A protein surface that mixes acidic side chains with exposed hydrophobic ones poses a double problem: a binder must cover the greasy groups without leaving the charges stripped of water and unpaired. The site considered here, on the tRNA threonylcarbamoyladenosine biosynthesis protein TsaE from Marispirochaeta, was such a surface, spread over helix, strand and loop. Every structure and outcome below came from a model's prediction, not from an experiment.

Target sequence: MNSHRCSSPEETISFGRSVGASLTAGDIVSLEGSLGAGKTTMAKGIIEALGVAETVTSPTFTIISEYSGRLPVYHMDLYRIEDEEELIHLGIDEIIYAGGISIIEWIDRLPELPSRYLRVLLEVVQPSGDRLVTVETIEGPSPS

Starting minibinder, 63 residues: RIDREAAARRNVRQLEIVFRRMPRLGPDDEEAREYRAHGEELLEKMIANGLENAREIYERLRQ

In silico complex, binder last:
Amino acid sequence: MNSHRCSSPEETISFGRSVGASLTAGDIVSLEGSLGAGKTTMAKGIIEALGVAETVTSPTFTIISEYSGRLPVYHMDLYRIEDEEELIHLGIDEIIYAGGISIIEWIDRLPELPSRYLRVLLEVVQPSGDRLVTVETIEGPSPS
Amino acid sequence: RIDREAAARRNVRQLEIVFRRMPRLGPDDEEAREYRAHGEELLEKMIANGLENAREIYERLRQ
């Protein structure tokens, strides 16, 4: 069982740092949960752990935020993607498979999910407002 | 360098999305204000990434 309870935004960021510390070239992280669950807060921790000193802001309106850490880091929020043409226009597949680190909110907006990624699910626990964070490696069909 | 040039081209593609969406919103819409602010941030990134005609591209897309 890979669940952890966060009782503050600071604990969510701290957990994100532990996730980021484990990432290597080409890794894809899916941040999942409802609007307001803390996905961008988690992303801040992950991005900080990758050696990014710059302020992390939500890419909700620009869709992609790009940072330089110990590897290129791409934080993507696909919530506002309107169709597949926009994904192609932005070069999303090129980014995901370029060998950096991809942190993706709303990954289900992709027409085809990556064959392997780390799923980080945030759930709001009522009534405390704590976050329950579940981490799971997702793998598609094995080639064999 | 080369990576910065690729980043600048991505900034232009993002800016194209921003300016495609802004006119569909009312001028006082909160989201329109967010898109305008992020459009300006993208311009700053285009300049920082060495795109020589960044302002010209921005103004062409904004109109």

The binder met the target with two helices. Helix 1 ran from target E66 past H89 and L90 to E82, while helix 2 lay against the target loop carrying F61 and T62. Each variant was built on the best design so far and compared with it.

The first variant combined R21→Q and R24→Y in helix 1. Binder R21 had packed against target R80 and E82, hydrogen-bonded to the R80 backbone and formed salt bridges with E82 and E86; binder R24 had also paired with E82. The prediction was that these substitutions weakened binding greatly. No reliable pose emerged, so new contacts could not be read. Removing positive charge from beside an acidic patch was the likely cause.

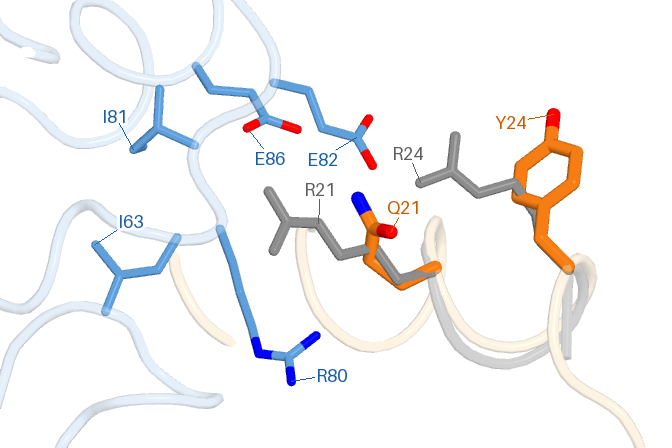
R21→Q and R24→Y laid onto the earlier design's pose near target R80, E82 and E86, with old side chains gray, new ones orange and target residues blue. Dashes in these pictures mark polar contacts in a single prediction; a bond that most other predictions lack is treated as absent in the text.

The next variant changed the same partners of target E82, through R21→V and R24→H. With this pair, the binder was expected to bind far less tightly, and again it could not be placed with confidence. Valine is short and nonpolar and histidine is mostly uncharged, so the same explanation plausibly applied, although neither variant separated the two positions.

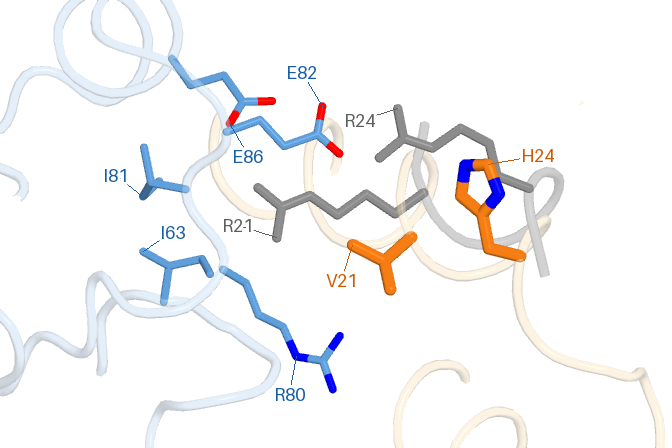
R21→V and R24→H beside target R80, E82 and E86.

R13→Q was then paired with R24→E. Binder R13 had rested on target H89 and made a backbone hydrogen bond to it, while R24 had bridged to target E82. Introduced into this binder, the pair was a predicted setback for binding, and it left the pose uncertain. A glutamate at 24 may have repelled target E82, but a cost from the glutamine could not be excluded.

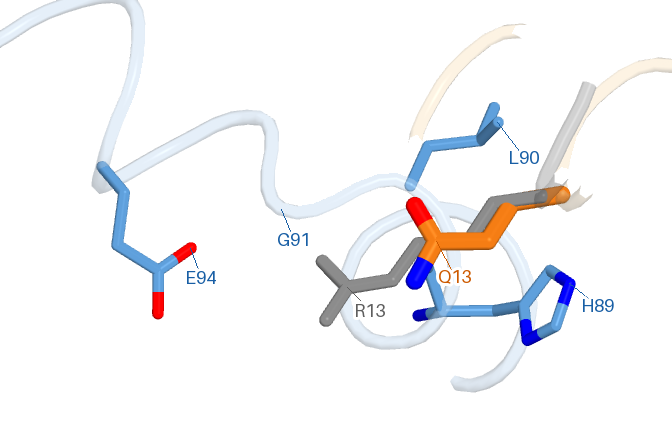
R13→Q near target H89, L90, G91 and E94.

E16→T and I17→Q altered the middle of the helix 1 contact. Binder E16 had packed and hydrogen-bonded with target H89, and I17 had nestled among target E86, H89 and L90. When these substitutions were modeled, the complex was strongly destabilized, with no dependable arrangement of the partners. A polar amide probably suited the isoleucine's hydrophobic seat poorly, and threonine, a weak helix former, may have added to the cost.

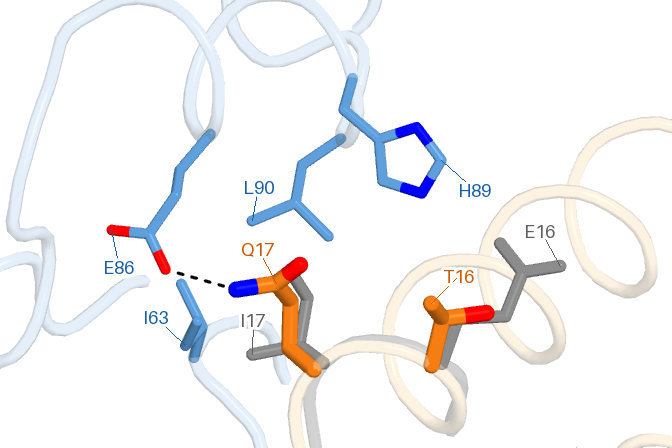
I17→Q and E16→T with target I63, E86, H89 and L90.

E16→D shortened that partner of target H89, while E31→I replaced a helix 2 residue that had lain against target F61 and formed a salt bridge with R80. The calculation suggested weaker binding. Binder D16 kept the H89 contacts, but I31 only grazed target F61 and R80, and binder R21 lost its salt bridge to target E82. The missing charge pairs seemed the likeliest explanation.

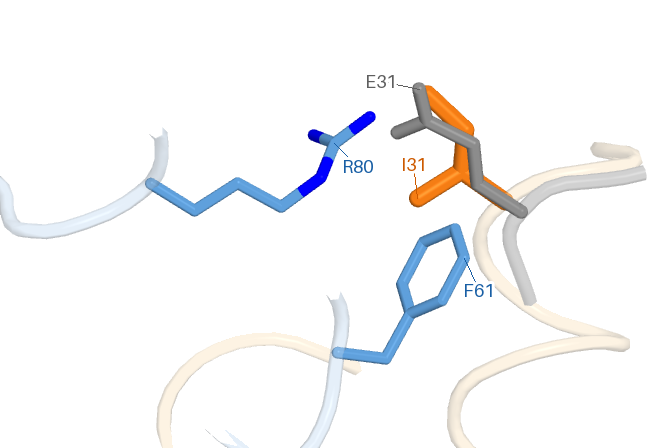
E31→I beside target F61 and R80.

R13→K and E34→L changed binder residues that had touched target H89 and F61, respectively. With both, the binder was expected to bind about as tightly as before, and the starting design was retained. K13 and L34 preserved the old contacts, and binder I17 gained packing against target I63. A backbone hydrogen bond and packing by side-chain carbons apparently did not require the original residues.

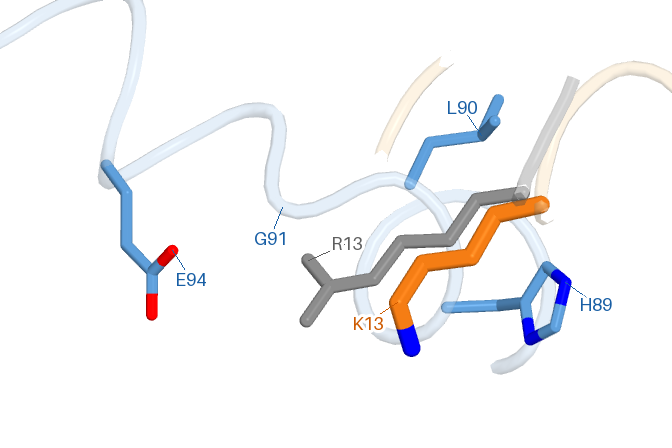
R13→K near target H89, L90, G91 and E94.

R20→V came with Y35→F. Binder R20 had formed salt bridges with target E85 and E86, and Y35 had leaned on target F61. In this binder, the combination was a large predicted setback, and no trustworthy pose was found. Valine removed a charge and is less favorable in a helix, while phenylalanine removed a hydroxyl. The first change looked chemically harsher, but either could have been responsible.

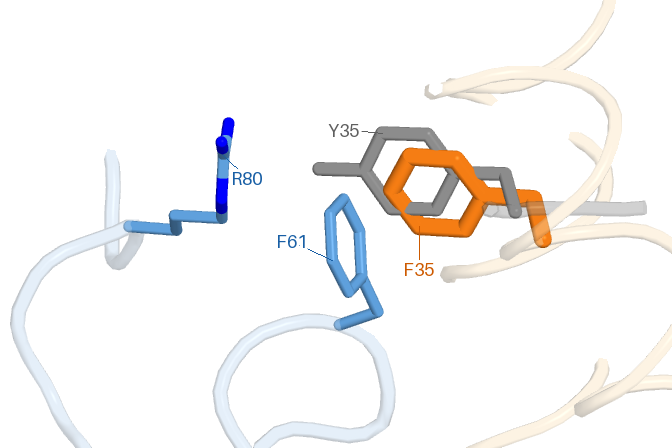
Y35→F beside target F61 and R80.

A7→G and E34→K followed. Binder A7 had only brushed target E66, whereas E34 had packed against target F61. When the pair was modeled, the complex was destabilized. G7 and K34 made the same contacts as their predecessors, so contacts did not explain the result. Glycine may have loosened helix 1, or the charge reversal may have been unfavorable.

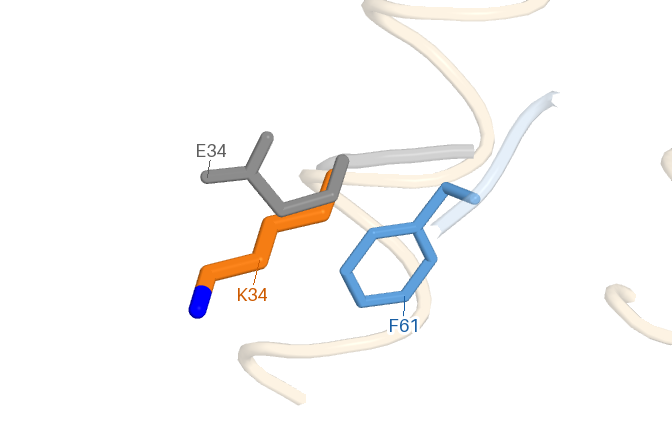
E34→K next to target F61.

N11→F and H38→A changed a residue in each helix. Binder N11 had made no lasting contact with the target, and H38 had rested against target F61 and T62. The prediction was much stronger binding, and this variant became the best design so far. F11 packed against target E66, and A38 still touched F61 and T62. Binder Q14 gained packing with target I64, binder I17 with target I63, and binder E41 hydrogen-bonded to target T57, although binder R21 lost its hold on target E82. Perhaps the ring filled an empty space while the smaller alanine let the helices settle closer; the two contributions were not separated.

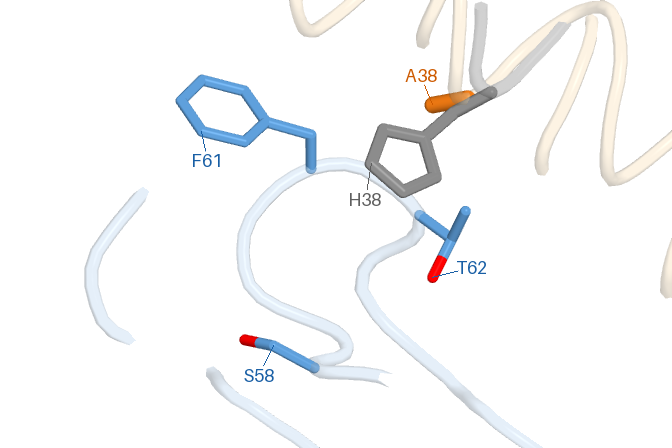
H38→A with target S58, F61 and T62.

On that background came A7→S and V18→I, at binder positions that had lightly touched target E66 and F61, respectively. With these, the binder was expected to bind more tightly, and both were carried forward with F11 and A38. S7 hydrogen-bonded to target E66, while I18 skimmed F61 and T62. Binder I2 gained packing with target Y74 and binder R21 recovered its E82 contacts, though binder E16 stopped packing against target H89. A small hydroxyl suits a neighboring carboxylate, which offered one plausible source of the gain.

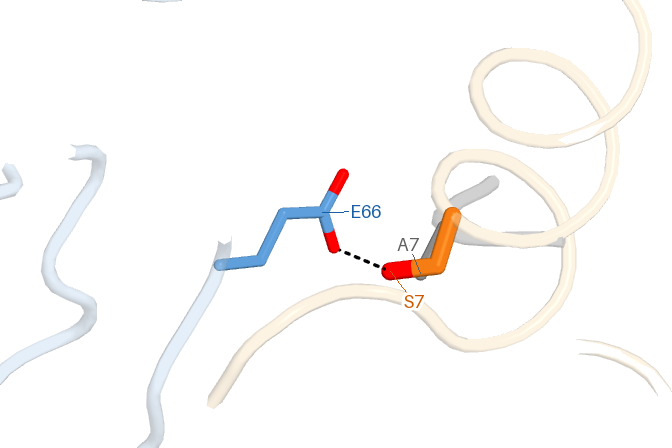
A7→S next to target E66.

R20→K was tried with E34→G. By now binder R20 made only glancing contact with target E86, while E34 still lay against target F61. Introduced together, they were a neutral change for predicted binding and were not kept. K20 formed a salt bridge with target E86, and G34 scarcely reached F61. A gain may have offset a loss, or both contacts may have mattered little.

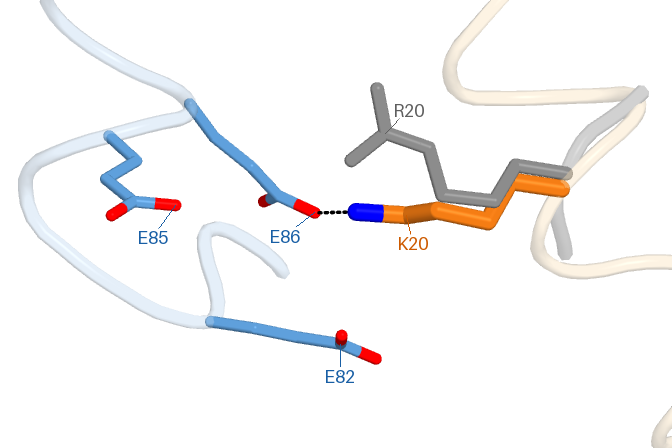
R20→K near target E82, E85 and E86.

I2→L and E31→D each preserved side-chain character. Binder I2, in the N-terminal loop, had packed against target E66, Y67, P72 and Y74, and binder E31 had engaged target F61 and R80. When this variant was modeled, the complex was essentially unaffected, and the best design so far stood. L2 and D31 reproduced those contacts, including the salt bridge, although binder F11 lost its packing with target E66. Chemical class seemed to matter more than exact shape at these positions.

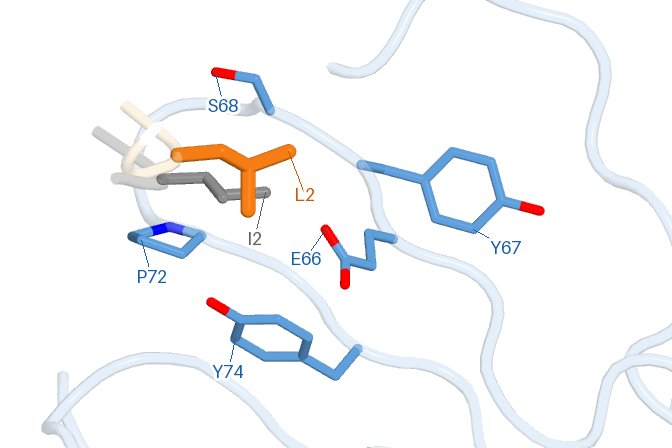
I2→L among target E66, Y67, S68, P72 and Y74.

E31→D was next combined with E34→G, changing two binder residues that had touched target F61, the first also paired with R80. The calculation suggested about unchanged binding, and neither was adopted. D31 kept its packing and salt bridge, while G34 had little contact with target F61. Glycine was thus tolerated without K20, suggesting that the side chain at 34 contributed little.

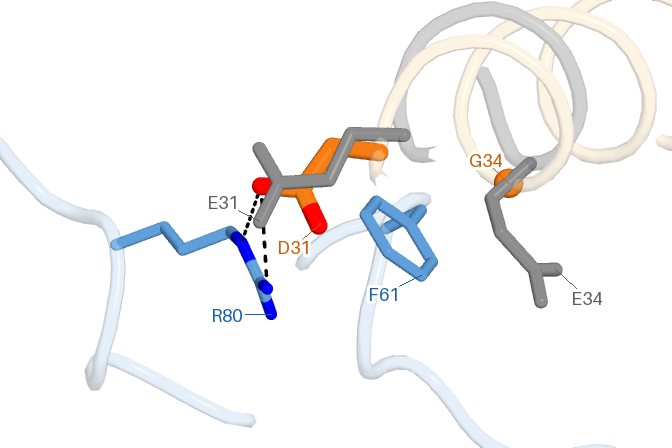
E31→D and E34→G beside target F61 and R80.

R1→P and R20→K replaced binder arginines that had only grazed target P72 and E86, respectively. With them, the binder was expected to bind about as tightly, so the variant was set aside. P1 remained marginal, and K20 again bridged to target E86. That bridge had now appeared twice without a net benefit, perhaps because an exposed charge pair barely repays the cost of displacing water.

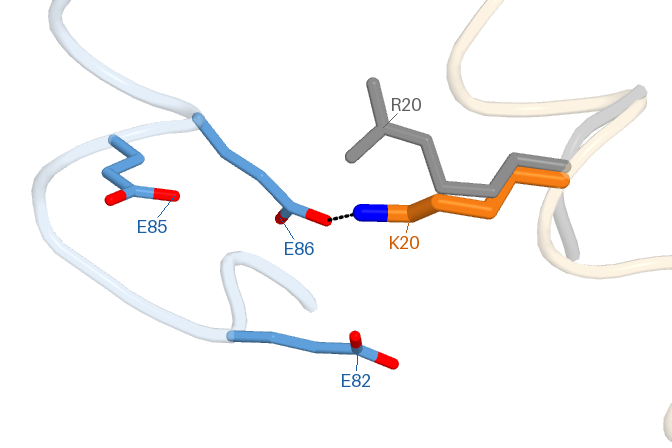
R20→K with target E82, E85 and E86.

R10→G was paired with E31→N. Binder R10 had formed a salt bridge with target E66 and packed against I95; binder E31 had paired with target R80 and touched F61. In this binder, the substitutions were a predicted setback and were discarded. G10 made no steady contact, N31 kept only the F61 packing, and binder I2 lost its packing with target Y67 and Y74. Lost charge pairing on both helices probably contributed, as may the flexibility of glycine.

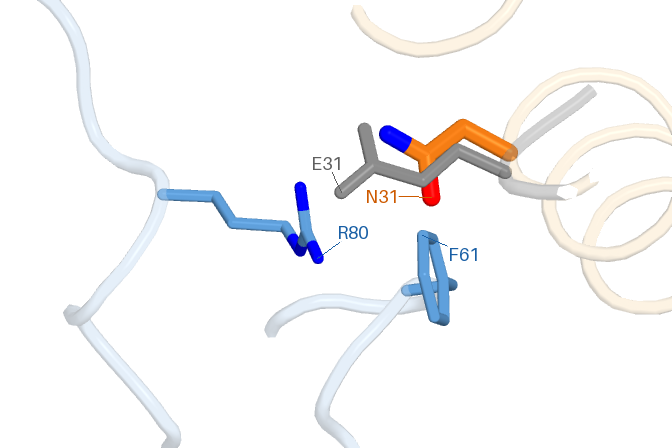
E31→N beside target F61 and R80.

A38→Q came with L51→I. Binder A38 had sat against target F61 and T62, whereas L51, in a binder loop, had no persistent target contact. When the pair was modeled, the complex was greatly destabilized, and neither was kept. Q38 packed against F61 but no longer T62, and I51 remained uninvolved. Packing was also lost between binder I2, F11 and Q14 and target Y74, E66 and I64, respectively. A larger residue at 38 may have propped the interface open, as histidine perhaps had earlier, though an effect of I51 on the fold remained possible.

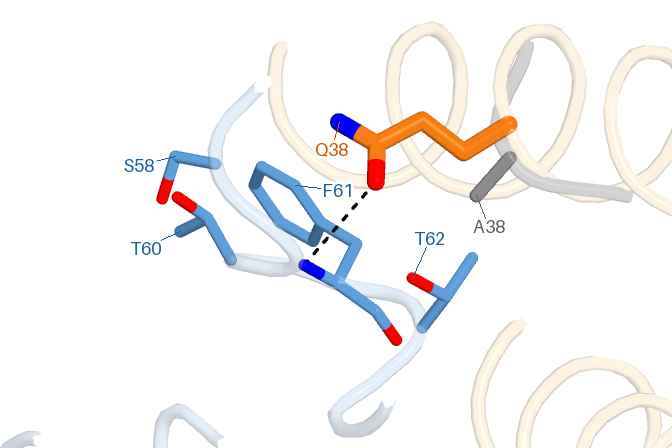
A38→Q with target S58, T60, F61 and T62.

The best design overall carried A7→S, N11→F, V18→I and H38→A. It was predicted to bind far better than the starting design, with a confidently modeled interface.

Final sequence: RIDREASARRFVRQLEIIFRRMPRLGPDDEEAREYRAAGEELLEKMIANGLENAREIYERLRQ

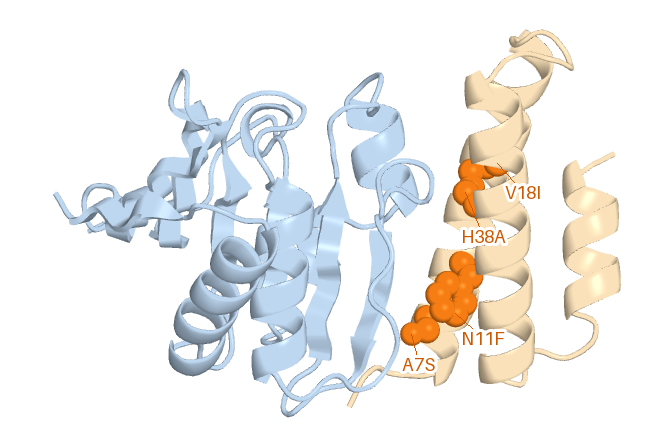
The whole final complex, with the target pale blue, the binder pale orange and the side chains that differ from the start as orange spheres.

Because substitutions always came in pairs, the preferences of single positions remained inferences. On helix 1, the predictions favored arginines at 21 and 24 facing the acidic patch around target E82, and a hydrophobic residue at 17 against target I63, H89 and L90. The favored design also used Q14 to hydrogen-bond with the target backbone at T62 and I64, and it surrounded target E66 with an aliphatic residue at 2, a hydroxyl at 7, a positive charge at 10 and an aromatic ring at 11.

On helix 2, the predictions favored an acid of either length at 31 for target R80, tyrosine retained at 35 against target F61, and a small residue at 38 beside F61 and T62. They tolerated lysine at binder positions 13 and 20, and leucine or glycine at 34. They disfavored variants that removed the charges at 10, 20, 21, 24 or 31, made 17 polar, put glycine into helix 1 or lysine at 34, or enlarged the side chain at 38.